# Side-chain swaps in a minibinder against a sulfurtransferase

The target is a sulfurtransferase from Burkholderiales.

Target sequence: MTLPYPLISAPALAERLSGDDAELRPLLLDCSFDLADPGAGERSYGQGHLPGAHYLHLDRDLADHTPPADGRSRGRHPLPPREAFAATLCRLGVTPATAVVAYDRQDAIFAARAWWMLRWLGHREVAVLDGGLPAWVAAGGALGQDVP

Starting binder sequence: DDDDDDDDDEILDAIDQEKDEFSDDEKEYLKLLKYLKKKVKEKKEKGASSEYIKFGLQILQFILERDEYRERERER

Predicted starting complex, target first:
């Protein structure tokens, strides 16, 4: 069963998470971030997130700020090496068959970066949560503080 | 709020010009592109920081390029 993509509603996500078959449950990525305060997203994750969600940090996981040897700028949020992001996904338990849902707490721009990066590596089973964490809460979704 | 630099609007307009070039196989990229474009435009109208808007536009550009970025890397 594939996700509704590229966007999944909070009620539809809740249905998929409540099923008895753990293999069909999507793996959740909390991509919450604040460009003015790079620690804020992870602090918010610690205060409450969708049950089972992993945190994905823009600067640490979705970018590579390692200075290039020649000292030239690579822009504000350069992509990590493909292999580094693949290793991150493997550490999170993502396999080619894993359905992934990314979300954030604002306008989905951080979640969409994760979505694009998964597609960039060839992972097609990925969606963005429409309305992010606020929509999940508005639909009656529970929050947890578990760190997988 | 200042609008004397229209670079953001030019990028958003360029996205509109390319929408007709999406194939049926690329429908999910187009759908996400439309969704995010609306969000970024609304945030710009509400006075979101220049840094936030430019990050959003970068993400829109990634989605607009879709598979071409991966194809260019494979040709190396």

All structures and outcomes here are computed predictions, not measurements.

## 1. Y29R and Y35F

In the binder's second helix, Tyr29 rests against target Trp115 and Arg119. Binder Tyr35 touches target Leu7 and hydrogen-bonds to Asp130 and the Gly131 backbone. The mutant ranks lower than the start.

Arg29 keeps only Trp115, while Phe35 keeps its packing but loses the hydrogen bonds. The missing hydroxyl could be responsible, as could a positive charge near target Arg119.

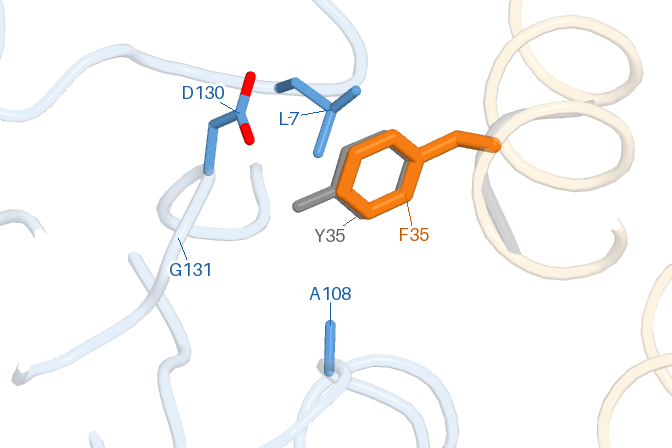
Y35F, with the old side chain gray, the new one orange, and target Leu7, Ala108, Asp130 and Gly131 blue. These views use one predicted model apiece and draw its polar contacts as dashes; the text follows the consensus of the predictions, so the two can differ.

## 2. E28D and L36S

Also in helix 2, Glu28 lies against target Tyr5, Pro6 and Trp115 and forms a salt bridge with Arg119. Binder Leu36 covers target Ala108, Ile109 and Ala112. Together, these swaps are expected to hurt.

Asp28 hydrogen-bonds to target Tyr5 but loses Pro6 and the salt bridge. Ser36 bonds to the target's Asp107 backbone but leaves both alanines. The new hydrogen bonds apparently cannot replace what the longer side chains supply.

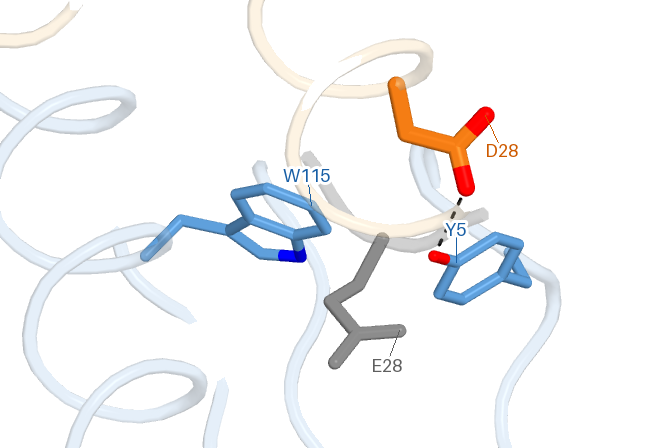
E28D beside target Tyr5 and Trp115, with the old binder overlaid on the new pose.

## 3. E28A and L36F

The same positions change again: Glu28, partner of target Arg119, and Leu36, on the nonpolar patch around target Ile109. This mutant ranks far lower.

Ala28 reaches only target Tyr5 and Pro6, while Phe36 retains leucine's partners. Losing Trp115 and Arg119 may matter, or the rigid ring may fit the patch poorly.

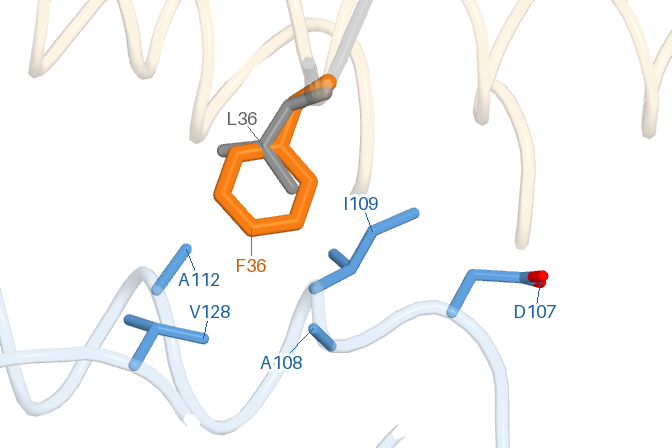
L36F among target Asp107, Ala108, Ile109, Ala112 and Val128.

## 4. Y35Q and Y69E

Binder Tyr35 spans target Leu7, Asp130 and Gly131, while Tyr69, in helix 3, leans on target Trp116. Replacing both is computed to be strongly unfavorable.

The binder cannot be placed reliably, so its new contacts are unknown. Flexible polar side chains may be poor substitutes for one or both rings.

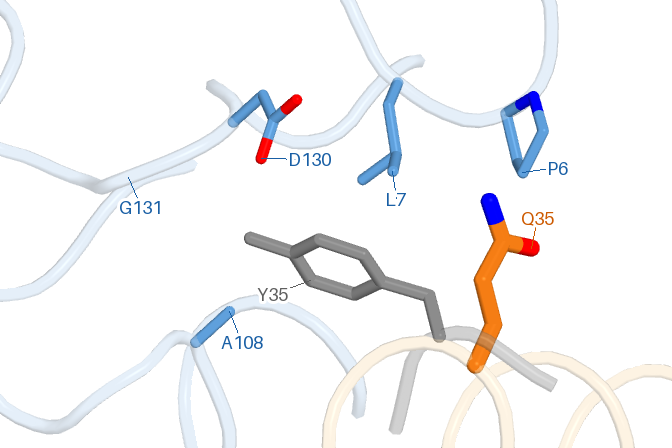
Y35Q with target Leu7, Asp130 and Gly131.

## 5. Y52L

Tyr52, in binder helix 3, nestles among target Leu35, Gln106, Ile109 and Phe110 and hydrogen-bonds to Asp107. This swap alone is expected to hurt badly.

No dependable pose emerges. Leucine is hydrophobic too, so the site probably needs tyrosine's broad ring, its hydroxyl, or both.

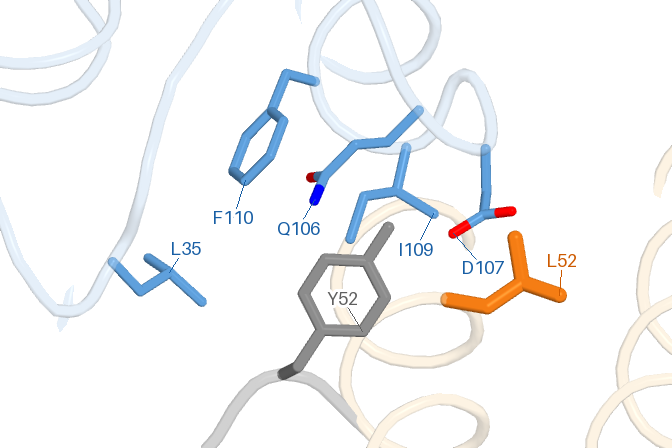
Y52L overlaid on the earlier pose, with target Leu35, Gln106, Asp107, Ile109 and Phe110.

## 6. L36R and F55R

Binder Leu36 and Phe55 meet target Ile109 from neighboring helices. Phe55 also touches target Leu35, Leu58, His77, Phe110 and Arg113. With arginine at both positions, the design ranks far lower.

Its placement is uncertain. Burying charge on a largely nonpolar surface is generally costly, and target Arg113 may add repulsion.

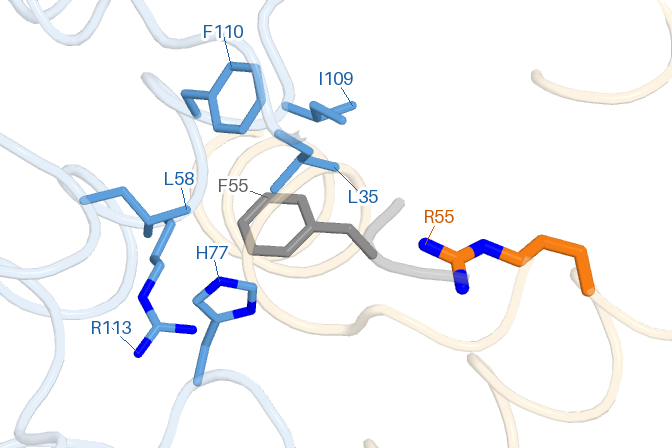
F55R overlaid on the earlier pose, with target Leu35, Leu58, His77, Ile109, Phe110 and Arg113.

## 7. K39E and E73Y

Lys39, in binder helix 2, touches target Asp107, and Glu73, in helix 3, forms a salt bridge with target Arg82. The pair of swaps is computed to be very unfavorable.

There is no trustworthy pose to inspect. Glu39 plausibly repels Asp107, and neutral Tyr73 cannot form a salt bridge, but their effects cannot be separated.

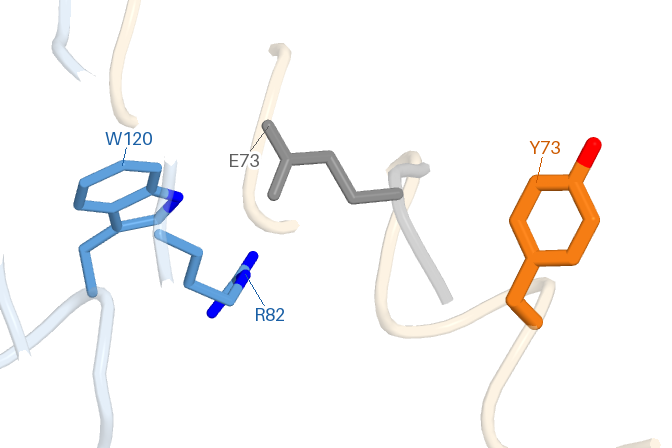
E73Y overlaid on the earlier pose, with target Arg82 and Trp120.

## 8. F55G and Y69K

Binder Phe55 sits in the cluster around target Phe110, and binder Tyr69 touches target Trp116. This mutant ranks far below the start.

Again the binding arrangement is unresolved. Glycine removes the whole side chain and tends to destabilize helices, making it a likely culprit, though Lys69 may contribute.

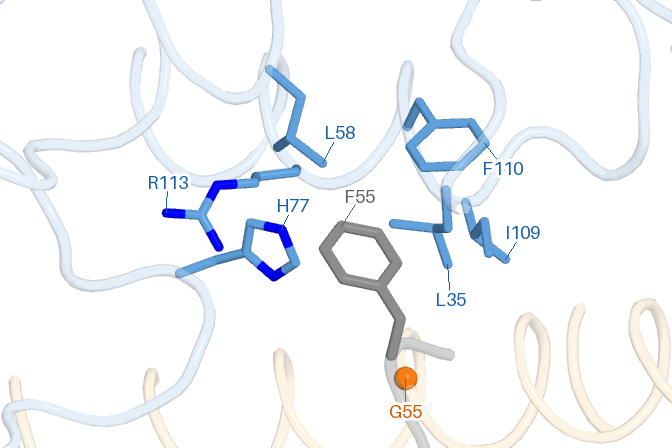
F55G overlaid on the earlier pose, with target Leu35, Leu58, Ile109 and Phe110.

## 9. Y52L and F62Y

Binder Tyr52 bonds to target Asp107 amid nonpolar neighbors. Farther along helix 3, Phe62 contacts target Leu79 and Trp116, its backbone hydrogen-bonding to the latter. The combination is expected to hurt greatly.

The binder shifts: Leu52 retains only target Ile109, Tyr62 just grazes target Arg74, and binder Lys43 stops packing against target Asp107. Y52L, damaging by itself, could account for the drop.

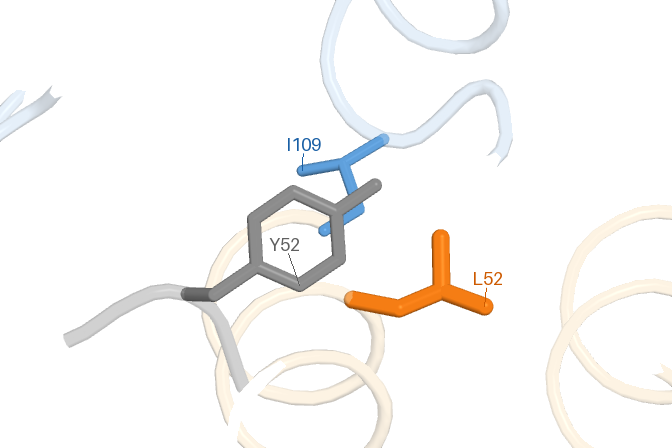
Y52L beside target Ile109, with the old binder overlaid on the new pose.

## 10. E28W

Binder Glu28, which contacts target Tyr5, Pro6, Trp115 and Arg119, now changes alone. Tryptophan is computed to be unfavorable.

Trp28 touches only Arg119, without a salt bridge, and binder Leu36 loses target Ile109. The ring seems too bulky to settle beside Tyr5 and Pro6.

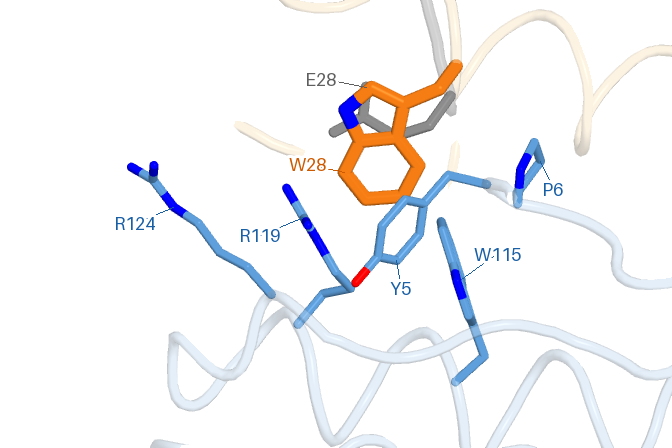
E28W with target Tyr5, Pro6, Trp115, Arg119 and Arg124.

## 11. E28A and F55M

Alanine replaces the binder glutamate paired with target Arg119, and methionine replaces the ring against target Ile109 and Phe110. The result ranks far lower.

No reliable pose is found. Methionine may not reproduce phenylalanine's flat packing surface, but E28A also appears in mutant 3's steep drop, so either swap could be responsible.

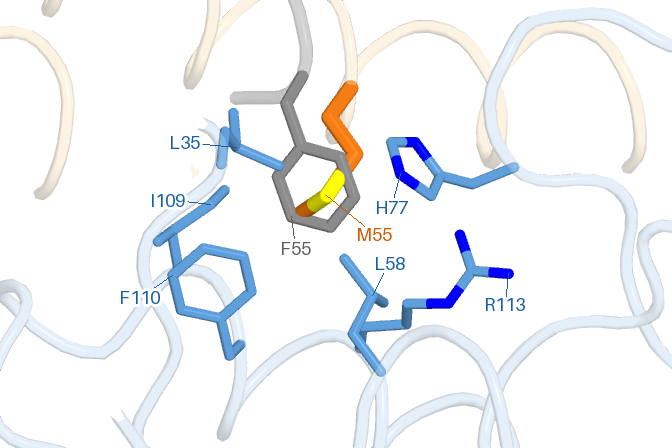
F55M with target Leu35, Leu58, His77, Ile109, Phe110 and Arg113.

## 12. I59Q

Ile59, in binder helix 3, sits against target Ala112 and Arg113. Glutamine is expected to help, and this mutant becomes the best design so far.

Gln59 keeps only Arg113, to which binder Gln58 now hydrogen-bonds. Binder Arg70 picks up target Trp120, while binder Leu32 loses target Leu7. A polar amide may suit the charged Arg113 better than isoleucine does.

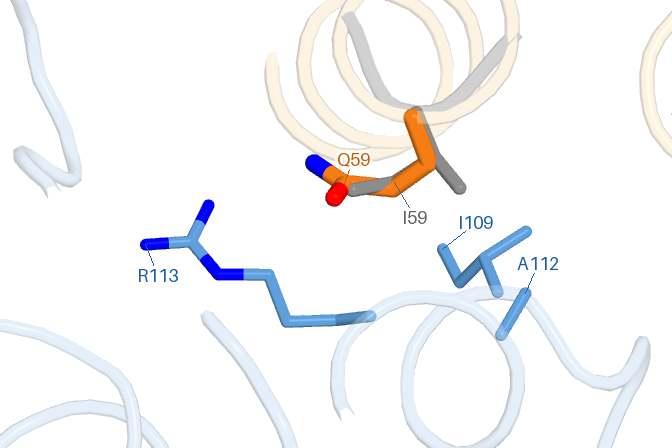
I59Q with target Ile109, Ala112 and Arg113.

## 13. K39R

With I59Q carried forward, arginine replaces binder Lys39, which touches target Asp107. The ranking is essentially unchanged, so lysine stays.

Arg39 adds a salt bridge to Asp107 and a hydrogen bond to the target's Gln106 backbone. The cost of shedding water from these groups may offset the new bonds.

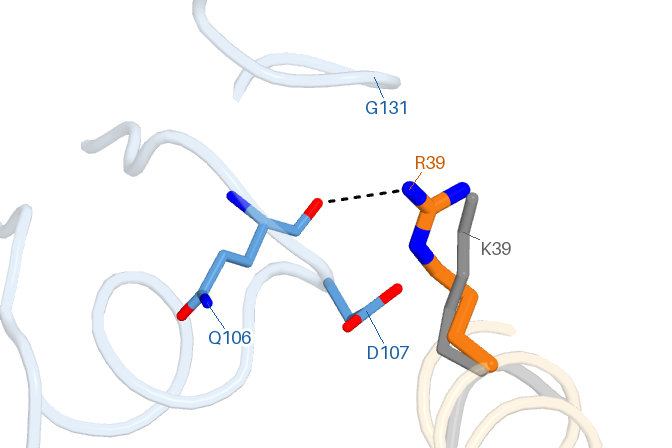
K39R with target Gln106, Asp107 and Gly131.

## 14. Y69L

In the best design so far, Tyr69 touches target Leu79, Trp116 and Trp120. Leucine is computed to be about neutral and is not kept.

Leu69 makes no persistent contact with the target, suggesting that the tyrosine's packing contributes little.

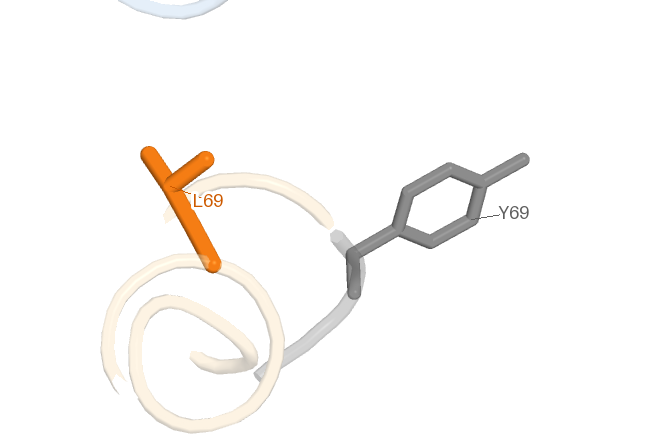
Y69L, with the old binder overlaid on the new pose and no target residue near enough to draw.

## 15. E28P and F62M

Binder Glu28 now touches target Tyr5 and Pro6 and pairs with Arg119, while binder Phe62 lies against target Leu79 and Trp116. The mutant ranks higher, and both swaps join I59Q in the best design so far.

Pro28 gives up the salt bridge but fits against target Tyr5, Pro6 and Trp115. Met62 contacts target Arg113 and Trp116. Binder Tyr29 and Ile63 also reach Trp116, and Gln59 takes over from Gln58 in bonding to Arg113. Compact proline and flexible methionine may let the helices seat better, though neither swap is tested alone.

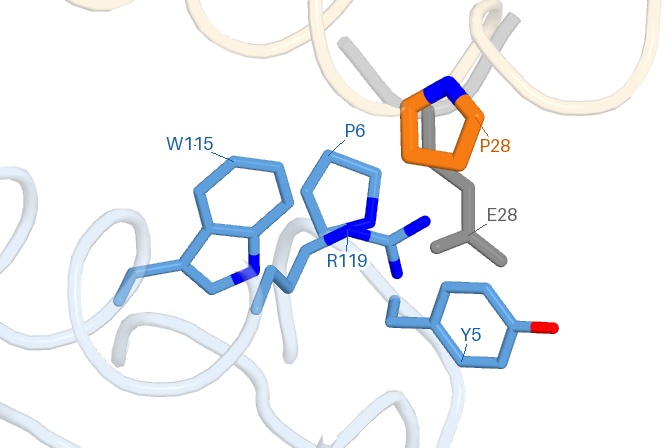
E28P with target Tyr5, Pro6, Trp115 and Arg119.

## 16. M62Y

Binder Met62, against target Arg113 and Trp116, becomes tyrosine. The swap is computed to be unfavorable.

Tyr62 recovers phenylalanine's contacts with target Leu79 and Trp116. However, binder Pro28 loses target Trp115, binder Tyr29 loses Trp116, and binder Gln59 yields its Arg113 hydrogen bond to Gln58. Methionine's value may therefore lie partly in the contacts it allows elsewhere.

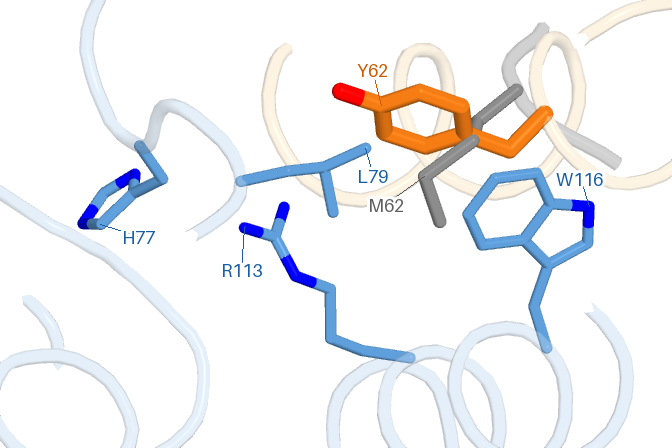
M62Y with target His77, Leu79, Arg113 and Trp116.

## 17. M62Y and R70E

The same swap beside target Trp116 is combined with a charge reversal at binder Arg70, which currently has no stable target contact. This mutant ranks far lower than the best design so far.

Tyr62 sits as before, and Glu70 only brushes target Arg119. Binder Pro28 and Tyr29 lose target Trp115, and Pro28 also loses Pro6, although binder Leu32 and Ile63 gain contacts. The steeper drop than with M62Y alone implicates R70E, whose own contacts do not explain it.

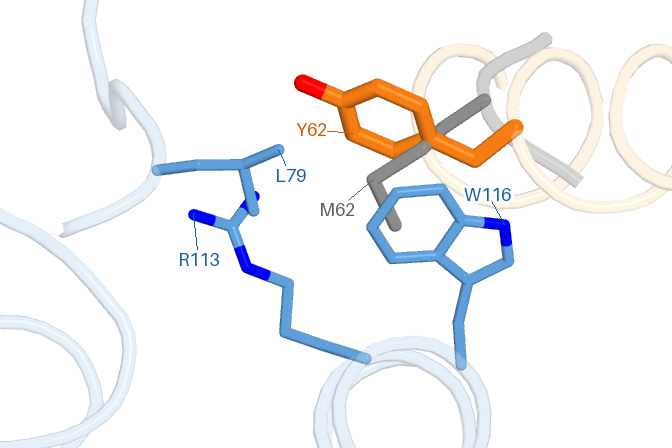
M62Y with target Leu79, Arg113 and Trp116.

## What this target wants from a binder

The best design overall is mutant 15, carrying E28P, I59Q and F62M. It ranks far higher than the start, and its interface is predicted with confidence.

Final binder sequence: DDDDDDDDDEILDAIDQEKDEFSDDEKPYLKLLKYLKKKVKEKKEKGASSEYIKFGLQQLQMILERDEYRERERER

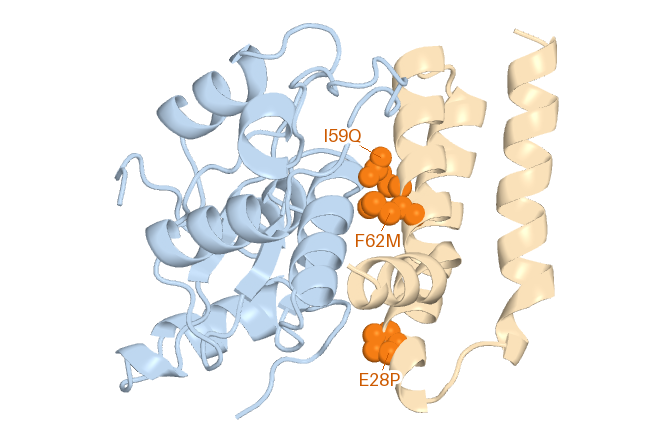
The final complex, with the target pale blue, the binder pale orange, and the E28P, I59Q and F62M side chains as orange spheres.

The predictions favor a hydrophobic core of binder Leu36, Tyr52 and Phe55 around target Ile109. The evidence is clearest for Tyr52, since the other two change only in double mutants. Similarly paired evidence supports keeping binder Tyr29 on target Trp115, Tyr35 hydrogen-bonded to target Asp130, and a positive charge at 39 near target Asp107, where lysine and arginine serve about equally.

Around that core, they favor polar glutamine at binder position 59, facing target Arg113, and compact proline at 28 together with flexible methionine at 62, against target Trp115 and Trp116 respectively. Binder position 69 seems not to need its ring.

The predictions argue against leucine at binder position 52, tryptophan at 28, tyrosine at 62 and probably glutamate at 70, and against combinations that shrink the core or put charge into it. Extra hydrogen bonds or salt bridges alone do not ensure better predicted binding.